Swapping side chains on an antibody against a bacterial PC4 domain protein

The target is a bacterial protein containing a transcriptional coactivator p15 (PC4) C-terminal domain: MITARVEILKEVFYPFKENGYTLCFQYCTYCFSNNTQQNGYRFIWRRPDGTLQAARGQARIPSVSVLLELVAKALQEGWGANINELSFEDAEEIETET

The starting binder is an antibody Fv: VH: QVQLQESGPGLVAPSQSLSITCTVSGFSLTDYGVNWVRQPPGKGLEWLGMITLDGRPLYNSALKSRLSISKDNSKSQVFLKMNSLHTDDTARYYCARPPSSDGGYWGQGTTLTVSS VL: DIVLTQSPASLSASVGETVTITCRASGNVFNVVAWYQQKQGKSPQLLVYYADDLGDGVPSRFSGSGSGTQYSLKINSLQPDDFGSYYCQHGYGNQHTFGGGTKLEIK

Co-folded model of the target and the binder:
Amino acid sequence: MITARVEILKEVFYPFKENGYTLCFQYCTYCFSNNTQQNGYRFIWRRPDGTLQAARGQARIPSVSVLLELVAKALQEGWGANINELSFEDAEEIETET
Amino acid sequence: QVQLQESGPGLVAPSQSLSITCTVSGFSLTDYGVNWVRQPPGKGLEWLGMITLDGRPLYNSALKSRLSISKDNSKSQVFLKMNSLHTDDTARYYCARPPSSDGGYWGQGTTLTVSS
Amino acid sequence: DIVLTQSPASLSASVGETVTITCRASGNVFNVVAWYQQKQGKSPQLLVYYADDLGDGVPSRFSGSGSGTQYSLKINSLQPDDFGSYYCQHGYGNQHTFGGGTKLEIK
């Protein structure tokens, strides 16, 4: 069984709490027990005491507006741009993997 | 302490290319993006583009065809290249760390004059 | 691309007055707006980030506000050192453009 340790590199948060919980957007390094690592992004809740709520990747995002504000903060800070230069005018057919 | 410093050629002829280097210290380019901004004499600030912490460039759409932004994380350097210079490209060129809760830091800027 | 329209372009005021500078975006920028002060011959300095968060060491007489497409910088009780130029910038999406600037001059 492969396990993972998560190192938080960057974090932004939504300023309005829900029952004392804070929704965060994080850029992380996932360090796997097989000595590999990958960078990635996640949404996660912080409890009122500041600890993270374990959600197995299933953190609820209250609305699209909240999602967009958190992502916009990350974009301004230059975390990384998953910017797709494809447009309908420039697009070729893209095969998706299952 | 966070510092950014631009270094460039100062004077360049029209139709030539500009290369400016931003050397940073007090932080890692793997942890922060860097903006490029210019200011023509007596005029306002113009965003040129940025390099993200994962190495992807963004460009001002009006200038995209002439710009290239890259970095070398191990040397703590960010590079701006601009081709096909015009006299209208005469400006002070800045590199800056994007604003966040960690602050907002600018270099002193370097002046480029494009003149024949 | 989102265009920022900053107003007024210039403003004359006296020490001790309160002034407000506005920045209107052509589309929603989700509160990702920064304000900068630039004194002549100097680099810009951060005043406000994320619409209403004050930068480190910035006096509390500066404040930012707004949401959606409308943003403002307020300067209470102007000091002699506050005269200079002010710029807004948004950081949403792929273009991080500046407003046209506001020159604040002593009356």
């Amino acid at each position: 069984m492969i396990t993972a340790r998560v190192e938080i590199l960057k974090e932004v948060f939504y300023p309005f709490k829900e029952n004392g919980y804070t929704l965060c957007f994080q850029y992380c390094t996932y360090c796997f027990s097989n000595n590999t690592q990958q960078n990635g992004y996640r949404f996660i809740w912080r409890r009122p005491d500041g600890t993270l709520q374990a959600a197995r990747g299933q953190a609820r995002i209250p609305s699209v507006s909240v999602l967009l504000e958190l992502v916009a903060k990350a974009l301004q800070e230059g975390w990384g741009a998953n910017i797709n230069e494809l447009s309908f005018e420039d697009a070729e057919e893209i095969e998706t993997e299952t | 302490q966070v510092q950014l410093q631009e270094s460039g050629p100062g004077l360049v002829a029209p139709s030539q290319s500009l290369s400016i280097t931003c050397t940073v210290s007090g932080f890692s380019l793997t942890d922060y993006g860097v903006n490029w901004v210019r200011q023509p004499p007596g005029k306002g600030l113009e965003w040129l583009g940025m390099i993200t912490l994962d190495g992807r460039p963004l460009y001002n759409s009006a200038l995209k065809s002439r710009l290239s932004i890259s970095k070398d994380n191990s040397k703590s350097q960010v590079f701006l290249k601009m081709n096909s210079l015009h006299t209208d490209d005469t400006a002070r060129y800045y590199c800056a760390r994007p604003p966040s809760s960690d602050g907002g830091y600018w270099g002193q800027g370097t002046t480029l004059t494009v003149s024949s | 691309d989102i265009v920022l329209t900053q107003s007024p372009a210039s403003l004359s005021a006296s020490v001790g007055e309160t002034v407000t500078i506005t920045c209107r975006a052509s589309g929603n920028v989700f509160n990702v707006v920064a304000w900068y002060q630039q004194k002549q011959g100097k680099s810009p300095q951060l005043l406000v980030y994320y619409a209403d968060d004050l930068g480190d060491g910035v006096p509390s007489r500066f404040s930012g506000s707004g949401s959606g497409t409308q943003y403002s910088l307020k300067i209470n009780s102007l000091q002699p050192d506050d005269f200079g130029s002010y710029y807004c910038q948004h950081g949403y999406g792929n273009q991080h453009t500046f407003g046209g600037g506001t020159k604040l001059e002593i009356k």

The site on the target combines a helical stretch from Leu68 to Glu77, the following loop from Gly78 to Asn82, and strand residues Leu9 to Phe13 and Tyr27. Numbering runs sequentially along each chain, with no antibody scheme applied. All structures and binding changes here come from computer prediction, and none is measured at the bench.

Design 1. For heavy-chain D31M, predicted affinity is higher than at the start. Asp31, in CDR-H1, hydrogen bonds to the target's Lys10 through its backbone. Methionine keeps that bond and also rests against the target's Leu9, so the gain probably comes from pairing two nonpolar side chains. This becomes the running best.

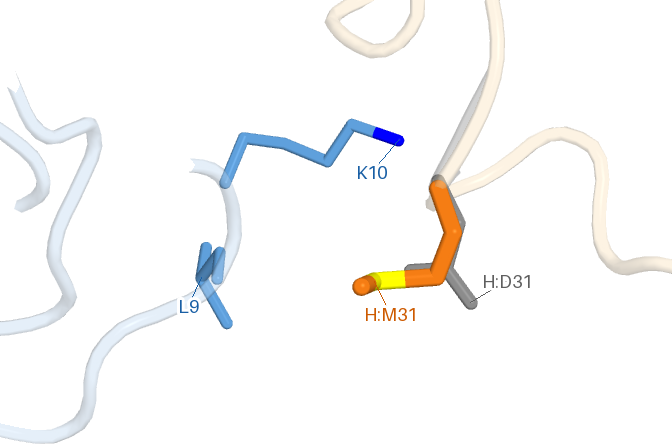
Heavy-chain D31M, with the old side chain in gray, the new one in orange and target residues Leu9 and Lys10 in blue. Only one of the repeated predictions is pictured each time, with dashes for its possible hydrogen bonds; the text counts only contacts that most of the models share.

Design 2. There is reason to expect that heavy-chain D54P/R56K makes binding neither stronger nor weaker. In CDR-H2, Asp54 only grazes the target's Tyr27, Tyr41 and Ala81, and Arg56 has no lasting contact. Pro54 settles against the target's Asn82, which Lys56 just brushes. These peripheral changes seem to matter little, and neither is kept.

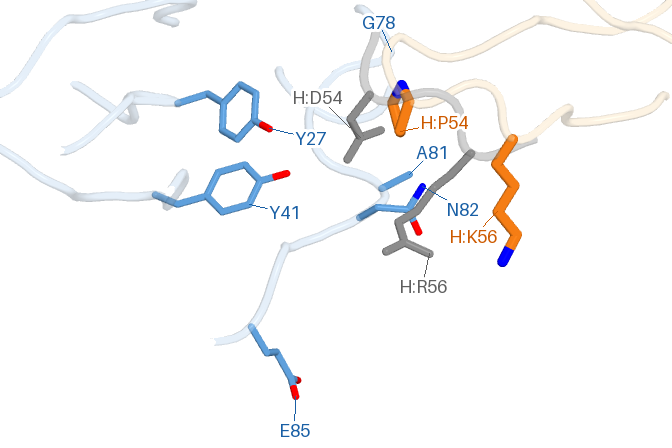
Heavy-chain D54P/R56K near target residues Tyr27, Tyr41, Ala81 and Asn82.

Design 3. Our model suggests that heavy-chain D102Y with light-chain N94R hinders recognition of the target. Asp102, in CDR-H3, lightly touches the target's Lys10, while Tyr102 finds no stable partner. Position 94, in CDR-L3, has none before or after. Losing a negative charge near Lys10 may contribute, but the contacts explain little. Both swaps are dropped.

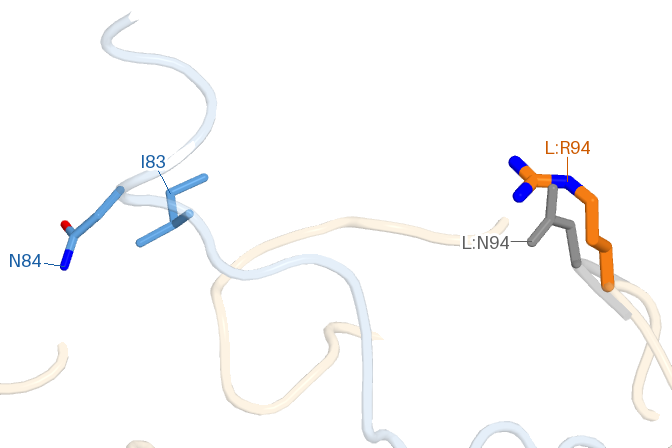
Light-chain N94R near target residues Ile83 and Asn84.

Design 4. With heavy-chain M31T and light-chain Y50R/G91R in place, the binder is predicted to hold the target far more loosely. No reliable pose emerges. The swaps remove Met31 and also Tyr50, a CDR-L2 residue that lies against the target's Lys73 and hydrogen bonds to its Glu77. They also put a long arginine where Gly91 skims the target's helix. Any of these could be responsible, and Design 1 stays.

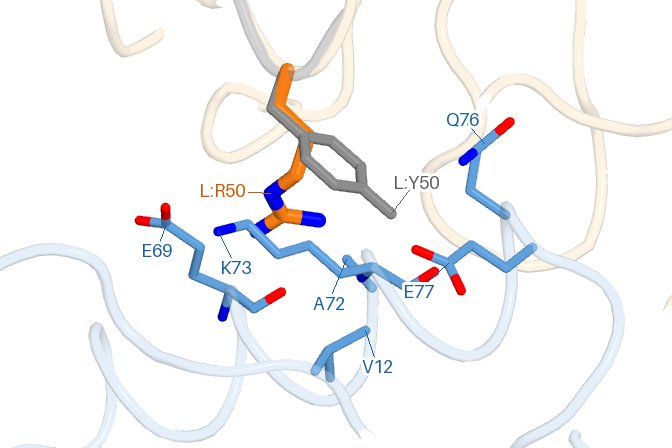
Light-chain Y50R, laid onto the earlier pose, near target residues Lys73, Gln76 and Glu77.

Design 5. One would expect heavy-chain L53Y/S100K with light-chain G93Y to bind much more weakly than the running best. Leu53 normally nestles against the target's Tyr27 and Trp79, with a backbone hydrogen bond to its Gly78. Ser100 touches the target's Glu77, and Gly93 has no regular contact. All three replacements are larger, so crowding is plausible, but the model offers no trustworthy pose to check. None is kept.

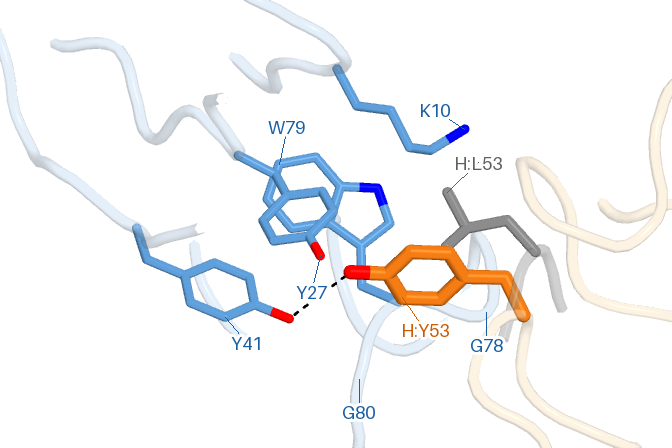
Heavy-chain L53Y near target residues Tyr27, Gly78 and Trp79.

Design 6. Heavy-chain G33A/R56I with light-chain D53N has higher predicted affinity than the running best. Gly33, in CDR-H1, hardly reaches the target's Glu77 and Gly78, whereas Ala33 packs against Gly78. Positions 56 and 53 make no consistent contact in either form. Light-chain Tyr50 also gains a hydrogen bond to the backbone of the target's Lys73. A methyl group filling a small gap is an appealing explanation, though no swap is tested alone. All three carry forward into the new running best.

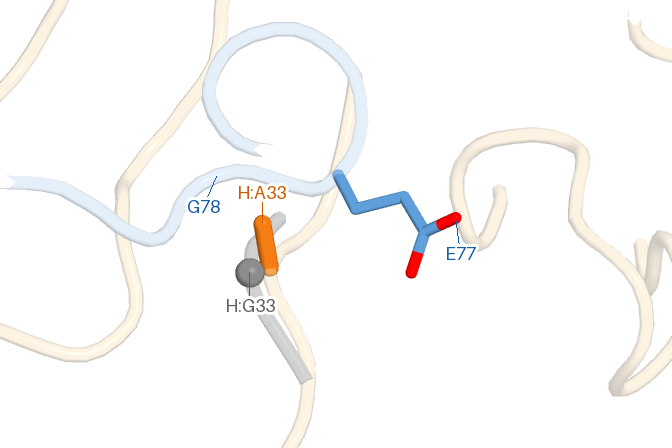
Heavy-chain G33A beside target residues Glu77 and Gly78.

Design 7. There is reason to expect that heavy-chain Y32H with light-chain F30Y/Y50L makes binding much weaker. Leu50 still touches the target's Lys73 but loses tyrosine's hydrogen bonds to Lys73, Gln76 and Glu77. Tyr30, in CDR-L1, keeps phenylalanine's contact with the target's Leu68 but not Glu69, while position 32 grazes its Lys10 either way. The pose shifts, costing light-chain Asn31 its hold on the target's Glu69 and heavy-chain Asp102 the salt bridge it makes to Lys10 in the running best. The swaps are discarded.

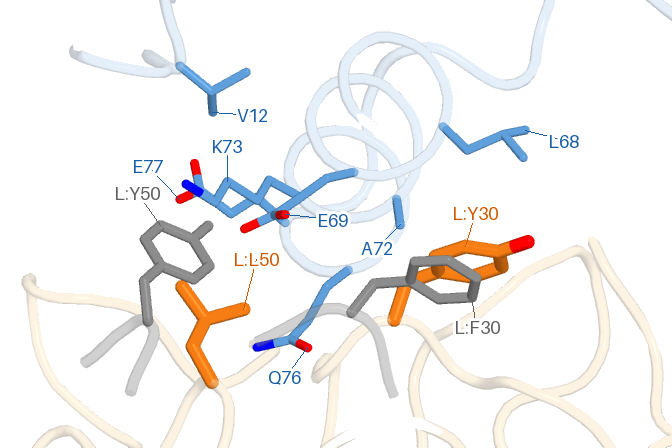
Light-chain F30Y/Y50L with target residues Leu68, Glu69, Lys73, Gln76 and Glu77.

Design 8. Our model suggests that heavy-chain L53T leaves recognition about the same. Threonine gives up leucine's packing against the target's Tyr27, Gly78 and Trp79. It keeps the backbone bond to Gly78 and adds hydrogen bonds to the backbone of Gly78 and Gly80. Glycines leave a loop's backbone accessible, and these polar contacts apparently offset the lost packing. Leu53 stays.

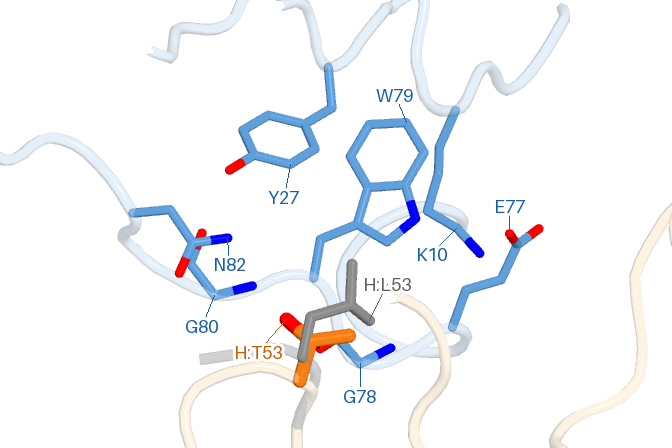
Heavy-chain L53T with target residues Tyr27, Gly78, Trp79 and Gly80.

Design 9. Given heavy-chain P98G and light-chain Y92E, the binder is predicted to bind about as before. Pro98, in CDR-H3, rests on the target's Gln76 and Glu77, and Tyr92, in CDR-L3, on its Ala72. Neither replacement keeps those contacts. Among several small rearrangements, heavy-chain Asp54 gains a hydrogen bond to the target's Asn82, while light-chain Tyr50 loses its bond to the Lys73 backbone. Gains and losses may roughly cancel, and the running best is unchanged.

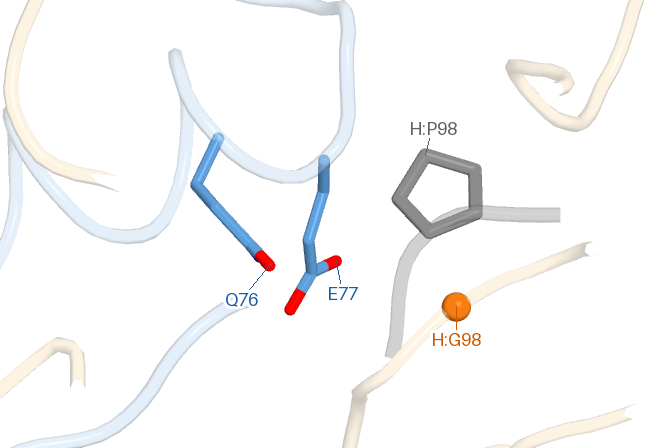
Heavy-chain P98G beside target residues Gln76 and Glu77.

Design 10. One would expect heavy-chain M50R with light-chain Y50V/Y92L to bind far more weakly. Arginine brings a charge where Met50 packs against the target's Gly78, valine cannot supply Tyr50's side-chain hydrogen bonds, and leucine replaces the ring on the target's Ala72. The model cannot place the binder with confidence, so the effects cannot be separated. Design 6 remains the running best.

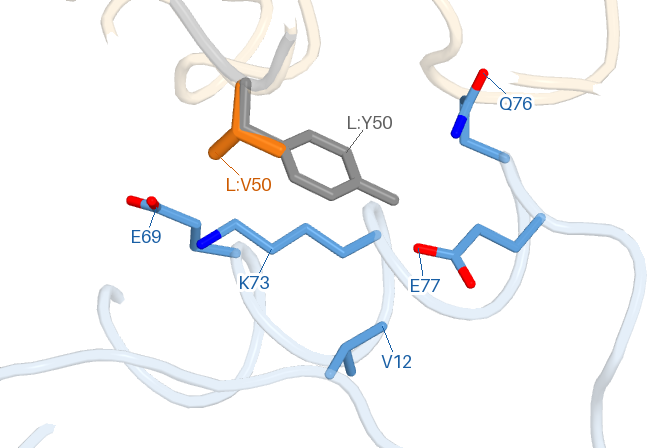
Light-chain Y50V, laid onto the earlier pose, near target residues Lys73, Gln76 and Glu77.

Design 11. For heavy-chain Y32L/D54Y/P99T, predicted affinity is far lower. Tyr32 and Asp54 only skim the target, but Pro99 packs against its Gln76 and hydrogen bonds to it through the backbone. Replacing a rigid proline could loosen CDR-H3, and a tyrosine at 54 could crowd the target's loop. With no dependable pose, both ideas remain guesses, and the swaps are set aside.

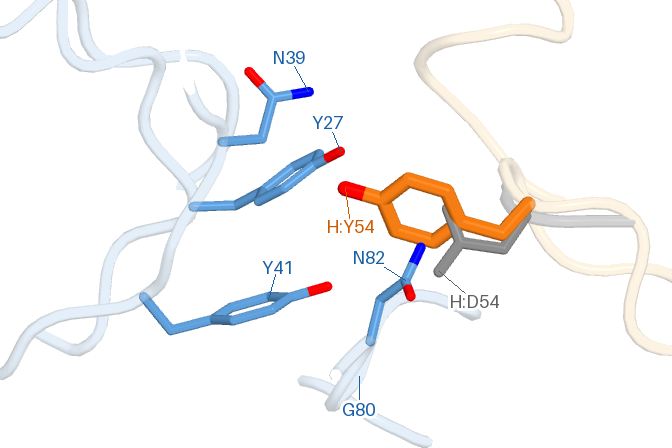
Heavy-chain D54Y, laid onto the earlier pose, near target residues Tyr27, Tyr41, Gly80 and Asn82.

Design 12. There is reason to expect that heavy-chain P98E alone makes binding much weaker. Proline's contacts with the target's Gln76 and Glu77 give way to a complex the model cannot resolve. Glycine is tolerated here in Design 9, so losing the ring is unlikely to be the whole story. More probably, glutamate is too large or too negative to sit beside Glu77. Pro98 stays.

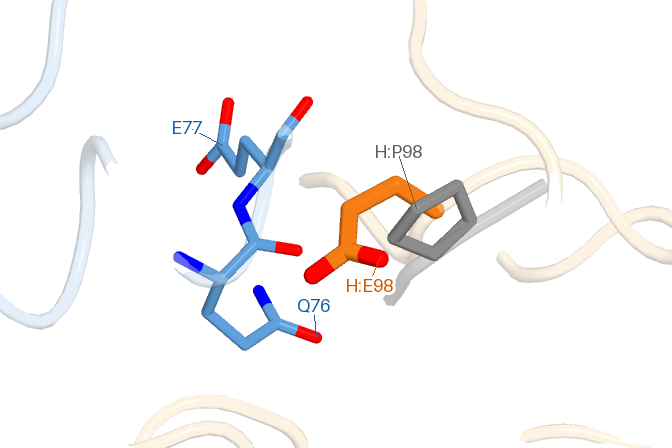
Heavy-chain P98E, laid onto the earlier pose, beside target residues Gln76 and Glu77.

Design 13. Our model suggests that heavy-chain Y32F with light-chain Y50I greatly hinders recognition. Phe32 brushes the target's Lys10 just as tyrosine does. Ile50 retains only the packing on the target's Lys73, with none of the hydrogen bonds. Heavy-chain Pro99 also loses its packing on the target's Gln76, and Asp102 its salt bridge. Minor gains in CDR-H2 do not appear to compensate, and neither swap is kept.

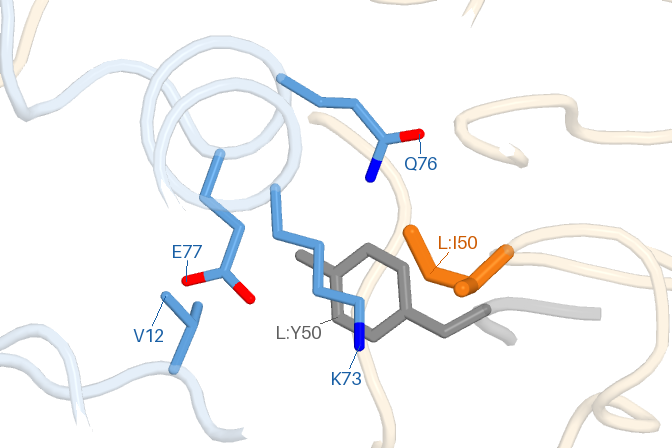
Light-chain Y50I with target residues Lys73, Gln76 and Glu77.

Design 14. With light-chain Y50F as its only swap, the binder is predicted to bind far more loosely. The ring still lies on the target's Lys73, but the Glu77 packing and all three hydrogen bonds disappear, and a new backbone bond from light-chain Gly91 to the target's Gln76 does not make up for them. Phenylalanine lacks only tyrosine's hydroxyl, so that group looks central to gripping the helix, which fits every other replacement tried here. Tyr50 stays.

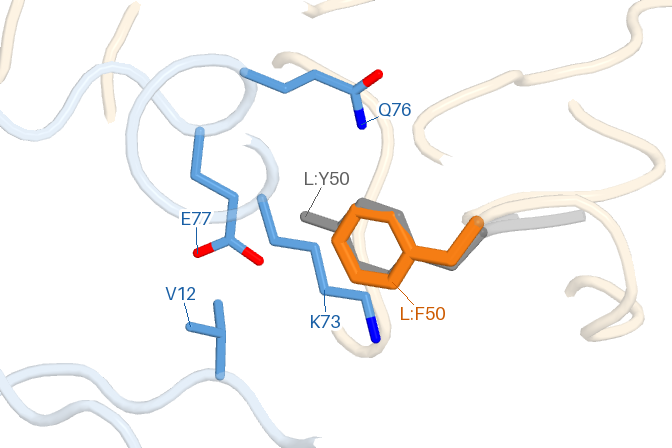
Light-chain Y50F with target residues Lys73, Gln76 and Glu77.

Design 15. One would expect heavy-chain L53K/D54E/P99D to bind much more weakly than the running best. Lysine puts a charge where Leu53 meets the target's aromatic Tyr27 and Trp79, glutamate lengthens the peripheral Asp54, and aspartate replaces the proline on the target's Gln76. Burying charges is usually costly, but no credible pose is available to show which swap matters. All are dropped.

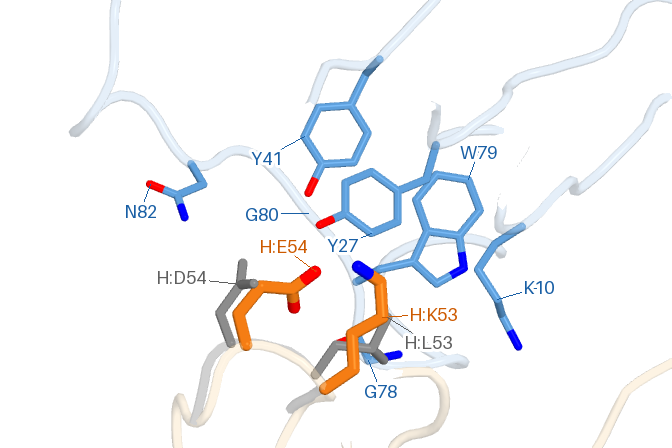
Heavy-chain L53K/D54E, laid onto the earlier pose, near target residues Tyr27, Gly78, Trp79 and Asn82.

Design 16. Heavy-chain Y32F with light-chain Y50F has far lower predicted affinity than the running best. The contacts echo Design 14: Phe50 holds only the target's Lys73, and light-chain Gly91 bonds to its Gln76. Position 32 still just grazes the target's Lys10. Y50F is enough to account for the drop, and Design 6 stands.

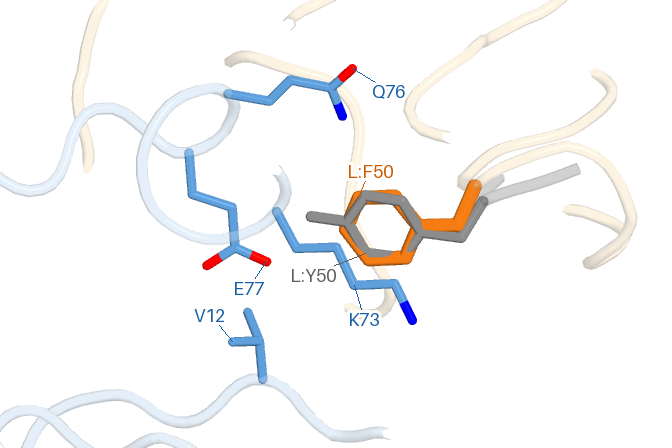
Light-chain Y50F, from the double swap, with target residues Lys73, Gln76 and Glu77.

Design 17. There is reason to expect that heavy-chain D102Y with light-chain F30L makes binding stronger. Tyr102 trades aspartate's salt bridge with the target's Lys10 for packing along that lysine and a hydrogen bond to the backbone of its Glu11. Leu30 keeps phenylalanine's contacts with the target's Leu68 and Glu69 and adds Ala72, although light-chain Val32 loses touch with Lys73. Tyr102 finds no such contacts in Design 3, so its value may depend on the surrounding sequence. Neither swap can be credited alone, and both are kept.

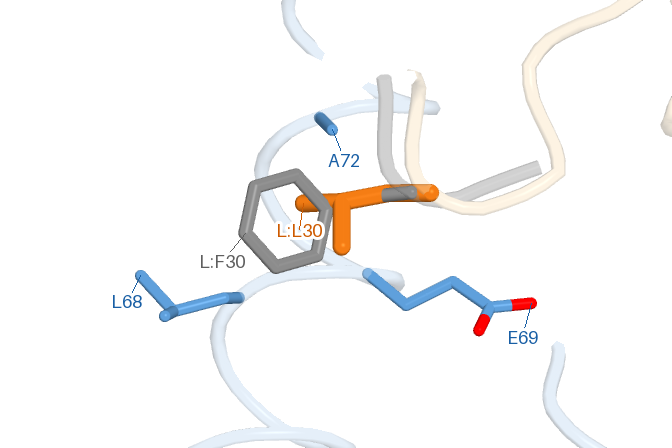
Light-chain F30L with target residues Leu68, Glu69 and Ala72.

Design 17 is the best overall, carrying heavy-chain D31M/G33A/R56I/D102Y and light-chain F30L/D53N. It is predicted to bind far better than the starting antibody, with a confidently modelled interface.

Its sequence is: VH: QVQLQESGPGLVAPSQSLSITCTVSGFSLTMYAVNWVRQPPGKGLEWLGMITLDGIPLYNSALKSRLSISKDNSKSQVFLKMNSLHTDDTARYYCARPPSSYGGYWGQGTTLTVSS VL: DIVLTQSPASLSASVGETVTITCRASGNVLNVVAWYQQKQGKSPQLLVYYADNLGDGVPSRFSGSGSGTQYSLKINSLQPDDFGSYYCQHGYGNQHTFGGGTKLEIK

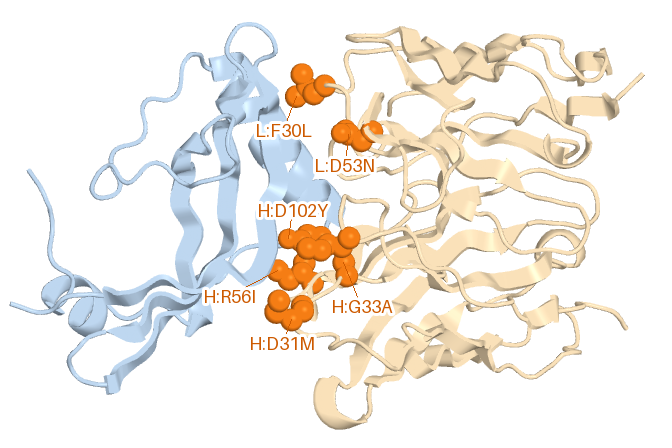
The final complex, with the target in pale blue, the binder in pale orange and side chains that differ from the start as orange spheres.

So what does this target want? Along its helix, the predictions most clearly favor tyrosine at light-chain 50, with a ring to lie on the target's Lys73 and a hydroxyl for the polar network around Gln76 and Glu77. Light-chain Leu30, Asn31 and Val32 cover the helix from Leu68 to Gln76, while heavy-chain Pro98, Pro99 and Ser100 fit compactly against Gln76 and Glu77.

At the target's Gly78 loop, they favor leucine or threonine at heavy-chain 53, both of which preserve the backbone bond, with Met50 and Thr52 alongside and perhaps alanine at 33. On the strand, they favor methionine at heavy-chain 31 against the target's Leu9 and, in the final combination, tyrosine at 102 against its Lys10 and Glu11.

The clearest things to avoid are losing the hydroxyl at light-chain 50 and placing glutamate at heavy-chain 98. Bulky or charged residues at heavy-chain 50 and 53, and replacements for Pro99, also look unfavorable in the predictions, though they appear only alongside other swaps.